The target is a DUF1541 domain-containing protein from Bacillaceae, possibly just one domain of it.

Target sequence: MYKKLGLIGLAASISLVGCSEKSDSKAREETTMQDEHQHKEEHSGTEKVPADLQKAKHPHFKVGSEAIITSDHMEGMKGAQATVEGAYNTVAYVVSYKPTTGGKTVKNHKWVIQEEIKNAENETTEKGDKVILKANHMKGMKGAEATIVSAKETTVYMVSYTSKTSGEELKNHKWVTEDELEEIK

Starting sequence of the binder, a 65-residue helical minibinder: EFEFLDRLRELVREGEIDDEEFAQRARLALRQFRRLRRAGDPDAEEYLARLEEIIAEFRARRARQ

Structure prediction before any mutation:
């Protein structure tokens, strides 16, 4: 635009006389990659992970490879072919929490990880414990009080896939566990 | 049921796992054992026995290098 259309924006005076033509130029642009990424962790889809999260050097599904998702955390997830964007050894929790934005309690959400829970960095975090979520995978999650429903020591994966029902591309989805992926046959 | 432990055994037998990854995974496996034991899960003792076998196998392989 900017380029071709200038303007339309700024030197906008022109089009009003002619219905035609005008303007071009510029702007293409503008989608520069200088985002302040910490704020974008709340939108999910960012590559950022907790700084203390330990990478798995020997994951069953290698980073960069593809796998089939066998779980259905979200509509359109089951059966989708995913790209593995990251693999990490940690504790994965099922949690229930009331969003800070209000509304109904989210029950049995899979997954948040040990590094995404305030005061859950010791091995005593167990079923029934109440914690504060640092994760922001979904709107209203960060800062919510959650109850731990279950825990699973496992490798977790950050994956990207296209929803089988909506066609929407979900980038850097956090998290699926190792037993929720299978090899492509 | 012990998929994380089974994966650790595979990595040890493949011979490619380094000390840091082994320690990391063994720590998580011990956490799982302690949680099973606190819950009174009858599988807790079997889990520990398998983990101890894996640790012994890892140590034996390192000693041969």
């Amino acid at each position: 635009m900017y380029k071709k259309l200038g303007l339309i924006g700024l030197a906008a005076s022109i089009s009003l006389v002619g219905c035609s033509e005008k303007s071009d130029s510029k702007a293409r642009e503008e989608t520069t990659m200088q985002d302040e990424h910490q704020h974008k962790e709340e939108h999910s889809g960012t590559e950022k992970v907790p700084a203390d999260l330990q990478k798995a050097k020997h994951p069953h599904f290698k980073v960069g490879s593809e796998a089939i998702i066998t779980s259905d955390h979200m509509e359109g997830m089951k059966g989708a072919q995913a790209t593995v964007e990251g693999a990490y050894n940690t504790v994965a929790y099922v949690v229930s929490y009331k969003p800070t934005t209000g509304g109904k309690t989210v029950k049995n959400h899979k997954w948040v990880i040990q590094e995404e829970i305030k005061n859950a960095e010791n091995e005593t975090t167990e079923k029934g414990d109440k914690v504060i979520l640092k994760a922001n995978h979904m709107k209203g999650m960060k800062g919510a009080e959650a109850t731990i429903v279950s825990a699973k020591e496992t490798t977790v994966y950050m994956v990207s896939y296209t929803s089988k029902t909506s066609g929407e591309e979900l980038k850097n989805h956090k998290w699926v566990t190792e037993d929720e992926l299978e090899e492509i046959k | 049921e012990f998929e994380f432990l089974d994966r650790l055994r595979e990595l040890v037998r493949e011979g490619e796992i380094d000390d840091e990854e082994f320690a990391q995974r063994a720590r998580l496996a011990l956490r799982q054992f302690r949680r099973l034991r606190r819950a009174g899960d009858p599988d807790a003792e079997e889990y520990l026995a398998r983990l101890e076998e894996i640790i012994a196998e890892f140590r034996a392989r390192r000693a041969r290098q």

The site on the target combines strands around N89 and E153 with nearby loops that carry K57, H58, E126 and D179. Every structure and outcome here comes from a computer model of the interface, with nothing measured in a lab. Each round makes its substitutions in the best design so far.

## Round 1

Binder R34 forms a salt bridge with target E123, while binder E14 and F33 make no lasting contact. Does E14A+F33S+R34Q help, hurt or leave binding unchanged?

Prediction: It helps, and all three substitutions are kept. Q34 only grazes E123, and binder E21 gains a hydrogen bond to the backbone of target H58. The salt bridge appears dispensable, though no single substitution can be credited.

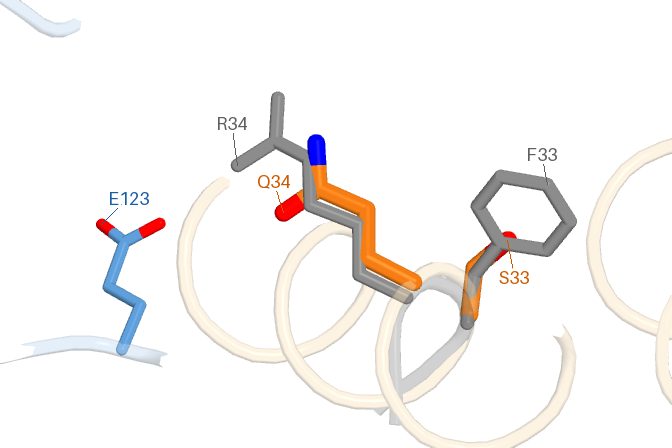
R34Q and F33S near target E123, with the old binder laid onto the new pose; old side chains are gray, new ones orange and target residues blue. These views use one predicted model apiece and draw its polar contacts as dashes; the text counts only contacts that most of the models share.

## Round 2

Binder R7 touches target H58 and H60, Q24 hydrogen-bonds to target Q54 and N89, and R27 has no steady partner. If R7H+Q24V+R27G were made, would binding suffer?

Prediction: No, it would hold steady, and the substitutions are not kept. The binder shifts, with H7 against target P59 and H60 and V24 against Q54. This packing may offset the lost hydrogen bonds.

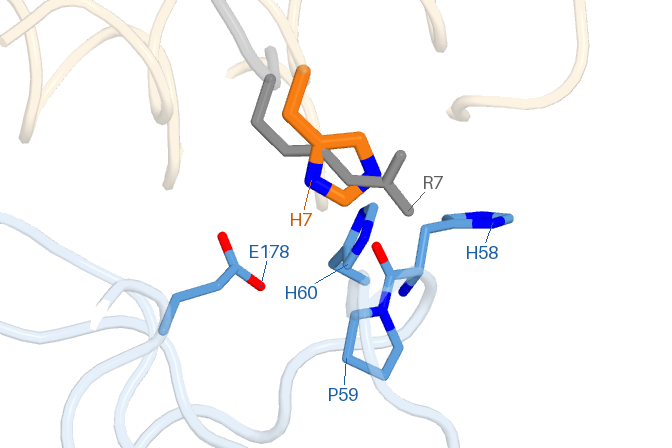
R7H beside target H58, P59, H60 and E178.

## Round 3

Binder Q32, in helix 2, rests against target E153, while R27 and L48 make no lasting contact. Will R27S+Q32S+L48H let the binder engage the target more strongly?

Prediction: Yes, more strongly, and all three carry forward. The binder moves, and S32 hydrogen-bonds to E153. A small hydroxyl plausibly suits that carboxylate, but the other substitutions may contribute.

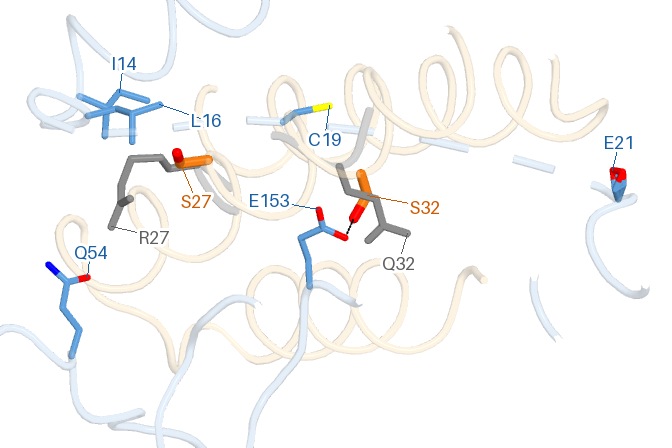
Q32S and R27S, with target residues including Q54 and E153.

## Round 4

The backbone of binder loop residue E16 hydrogen-bonds to target H58, R38 forms a salt bridge with target E126, and I55 has no steady partner. What does E16Q+R38Y+I55W do to the interaction?

Prediction: It loosens it greatly, and the set is dropped. In a shifted pose, Q16 keeps the backbone bond, while Y38 merely rests against E126. The lost charge pair may be responsible, or the bulky tryptophan may disturb helix 3.

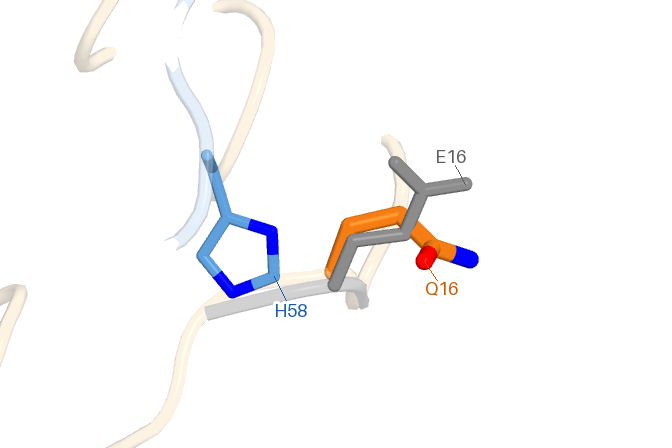
E16Q beside target H58.

## Round 5

Binder R31, in helix 2, lies against target V91, hydrogen-bonds to Y93 and the T125 backbone, and forms a salt bridge with E153. Does R31T reduce binding?

Prediction: Yes, sharply, so R31 stays. The binder shifts, and T31 only packs against E153. Threonine appears to lack the reach and positive charge this position needs.

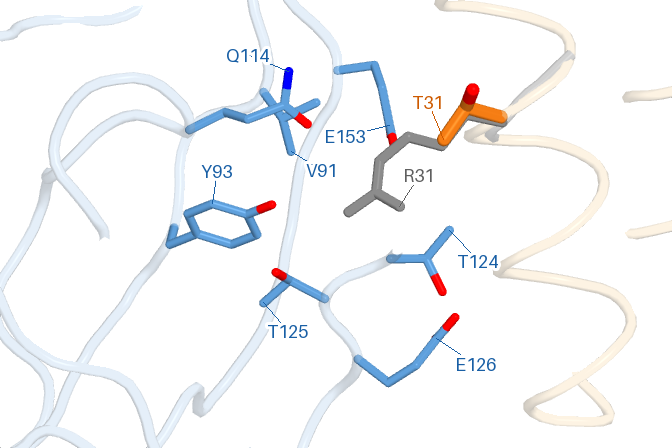
R31T among target V91, Y93, Q114, T125 and E153.

## Round 6

Binder A26 and S33, in helix 2, and E52, in helix 3, have no regular contact with the target. Is A26L+S33Y+E52V helpful, harmful or neutral?

Prediction: Neutral, and the best design so far stands. The pose shifts, but none of the new side chains engages the target, which may explain the tolerance.

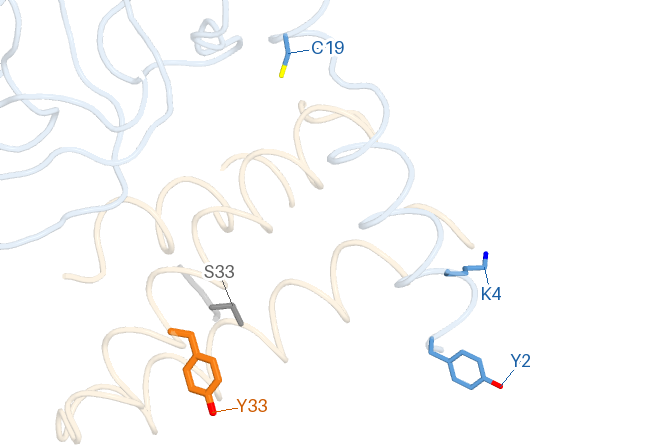
S33Y with target Y2, K4 and C19.

## Round 7

Binder F4 sits against target T154, D18 forms a salt bridge with target K57, and D41 makes no lasting contact. If F4L+D18Y+D41E were made, would binding suffer?

Prediction: Yes, badly, and the set is discarded. The model can no longer place the binder reliably. Losing the aromatic packing, the charge pair or both could account for this.

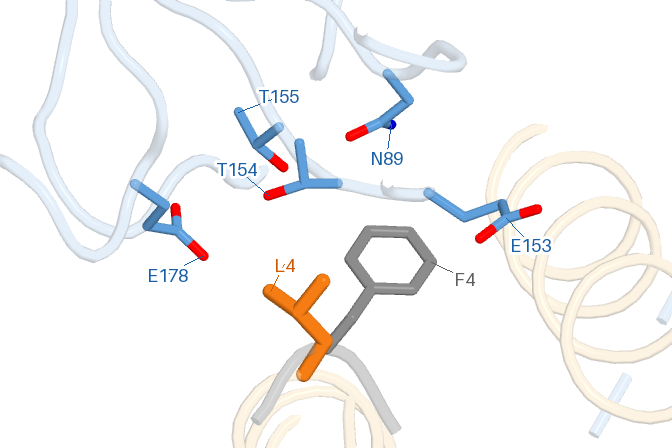
F4L laid onto the earlier pose, near target N89, E153 and T154.

## Round 8

Binder R35 touches target A151 and pairs with the charge of E153, while binder E46 and F58, in helix 3, have no steady partners. Will R35A+E46K+F58H make the binder engage more strongly?

Prediction: No, far less strongly, and nothing is kept. No dependable pose emerges. Alanine cannot replace the salt bridge, though changing the binder's F58 might also unsettle its fold.

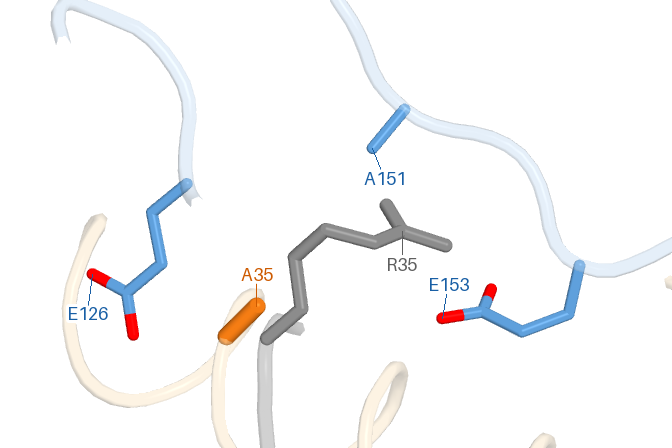
R35A near target E126, A151 and E153.

## Round 9

Binder E16 reaches target H58 through a backbone hydrogen bond, while E1 and R37 make no lasting contact. What does E1R+E16M+R37D do to the interaction?

Prediction: It weakens it severely, and the set is dropped. M16 keeps the backbone bond, but the binder moves and its R31 loses hold of target V91, Y93 and E153, while gaining Q114. The harm may therefore be indirect.

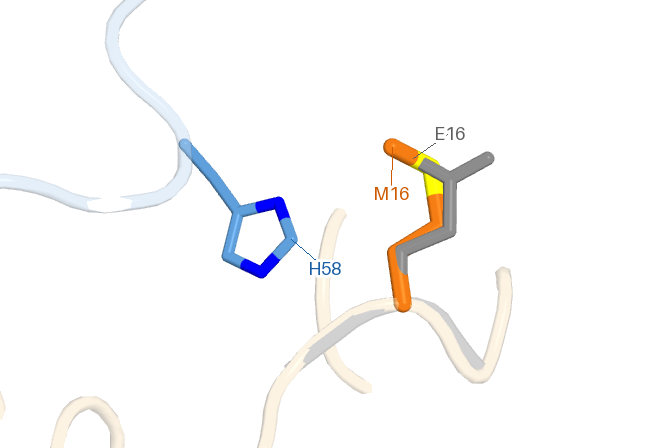
E16M beside target H58.

## Round 10

Binder E46, in helix 3, has no steady partner on the target. Does E46K alone reduce binding?

Prediction: No, binding holds, and the substitution is not kept. The pose shifts, and K46 also finds no partner. This points to R35A, F58H or the combination as the cause of the loss in round 8.

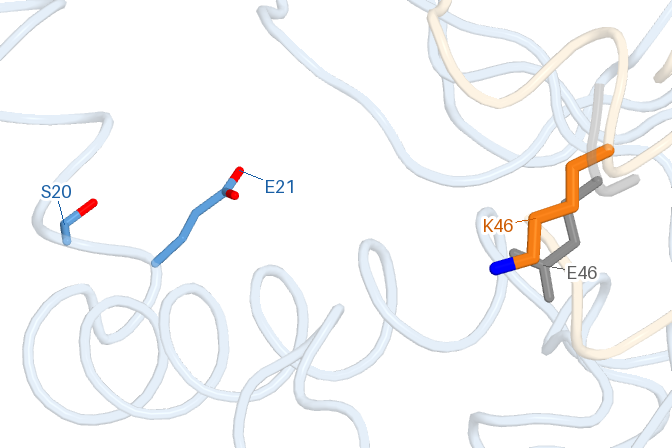
E46K with target S20 and E21.

## Round 11

Binder E21, in helix 2, nestles against the target loop from A56 to H58 and hydrogen-bonds to K57, H58 and N89. Does E21G help, hurt or make no difference?

Prediction: It hurts greatly, so E21 stays. The binder has no reliable placement. Glycine removes a side chain that seems to anchor it to the loop, and may also weaken the helix.

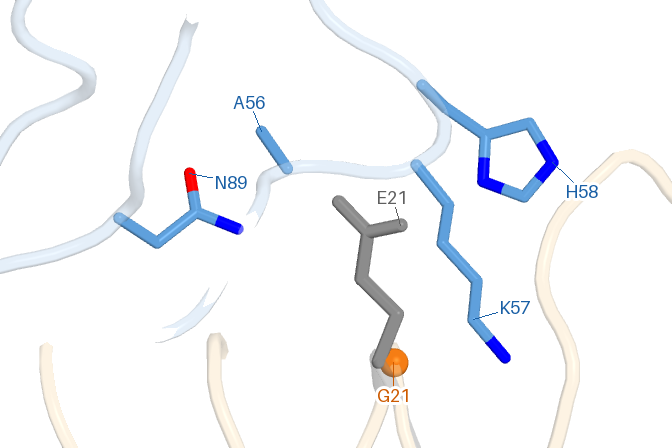
E21G laid onto the earlier pose, near target A56, K57, H58 and N89.

## Round 12

Binder E3, in helix 1, lies close to target D179, which is also negatively charged. If E3T were made, would binding suffer?

Prediction: No, it would improve, and E3T is kept. In a shifted pose, T3 rests against target E178 and hydrogen-bonds to D179. The likely gain comes from trading charge repulsion for a neutral hydrogen-bond donor, even though binder E20 loses its salt bridge to target K57.

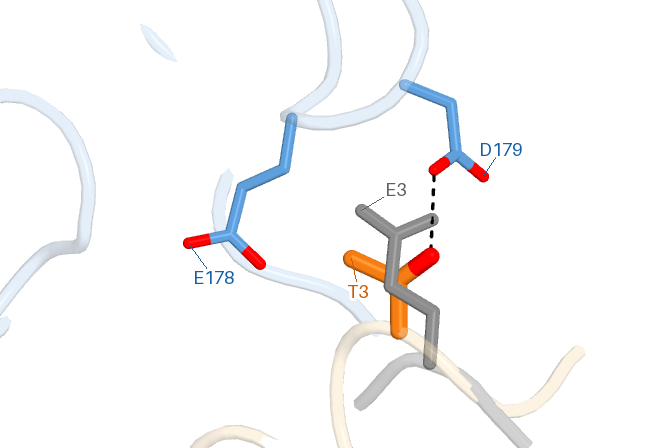
E3T beside target E178 and D179.

## Round 13

Binder E21 now lies against target H58 and hydrogen-bonds to its backbone and side chain. Will E21L let the binder engage more strongly?

Prediction: No, far less strongly, and E21 is retained. The model finds no convincing pose. Leucine offers bulk and suits a helix, so the missing carboxylate is a likely explanation both here and for glycine.

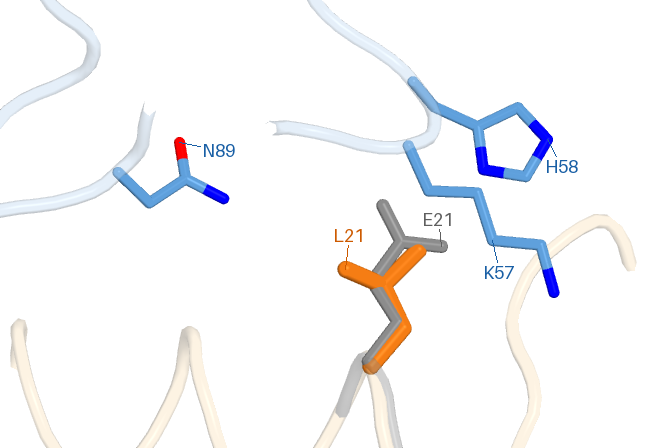
E21L laid onto the earlier pose, near target K57, H58 and N89.

## Round 14

Binder T3 contacts target E178 and D179, E21 holds target H58, and Q24 hydrogen-bonds to target Q54 and N89. What does T3Y+E21T+Q24S do to the interaction?

Prediction: It loosens it drastically, and the set is discarded. The binder's position becomes uncertain. That fits the other replacements of E21, although the accompanying substitutions may share the blame.

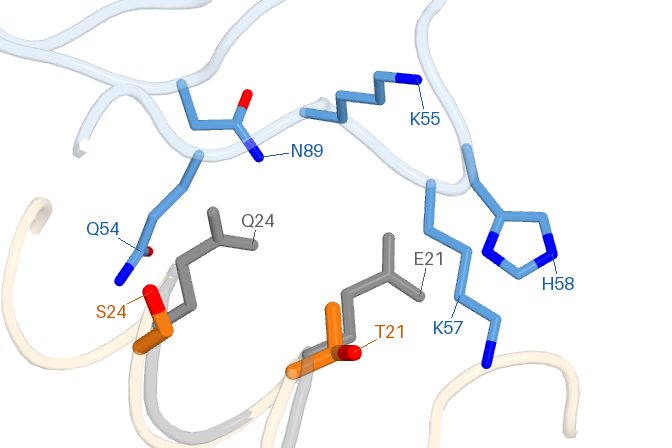
Q24S and E21T laid onto the earlier pose, near target Q54, K57, H58 and N89.

## Round 15

Binder R7 hydrogen-bonds to the backbone of target H58 and P59, while E1 and E10 make no lasting contact. Does E1D+R7H+E10R reduce binding?

Prediction: No, binding holds, and the set is not kept. H7 bonds to the backbone of target H58 and H60, and R10 brushes H60. D1 forms a salt bridge with target K152 but sits near the like-charged D179, which loses its hydrogen bond to binder T3. Gains and losses may cancel.

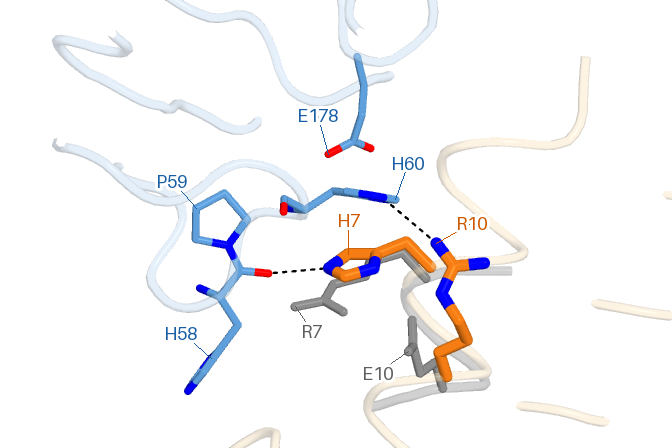
R7H and E10R near target H58, P59, H60 and E178.

## Round 16

Binder R7, E16 and R25 all hydrogen-bond to target H58, and R7 also bonds to target P59. Is R7W+E16N+R25Y helpful, harmful or neutral?

Prediction: Very harmful, and the set is dropped. No trustworthy pose remains. Large aromatic rings may fit poorly where flexible arginines reached the loop's backbone, but the individual effects cannot be separated.

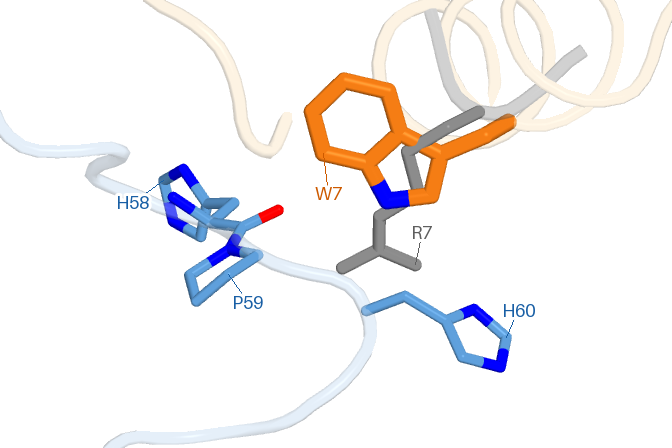
R7W laid onto the earlier pose, near target H58, P59 and H60.

## Which design comes out best?

The round 12 design, carrying E3T+E14A+R27S+Q32S+F33S+R34Q+L48H, is predicted to bind far better than the start, and its interface is modelled with confidence.

Final sequence: EFTFLDRLRELVRAGEIDDEEFAQRASLALRSSQRLRRAGDPDAEEYHARLEEIIAEFRARRARQ

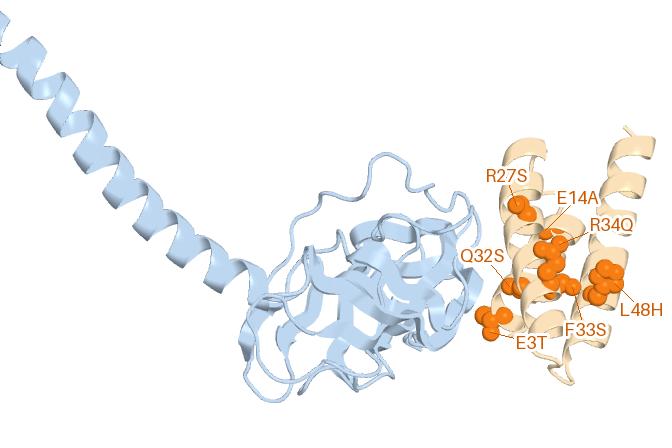
The final complex, with the target pale blue, the binder pale orange and side chains that differ from the start as orange spheres.

## What does this target want from a binder?

The predictions favor polar side chains that can hydrogen-bond to the target's H58 loop, above all glutamate at binder position 21. At position 31 they favor a long, positive arginine that reaches target E153, and at position 3 a small, neutral threonine beside target D179. Single substitutions support each of these choices.

Less directly, they favor keeping binder R35 and R38 opposite target E153 and E126, D18 opposite target K57, F4 against target T154, S32 beside target E153, and R25 at the H58 backbone. Position 7 accepts arginine or histidine, and positions 26, 33, 46 and 52 tolerate the changes tried.

The predictions argue against an acid at binder position 3, shortening R31 and removing the carboxylate of E21. More tentatively, they also disfavor large aromatics in place of the charged residues that contact the target.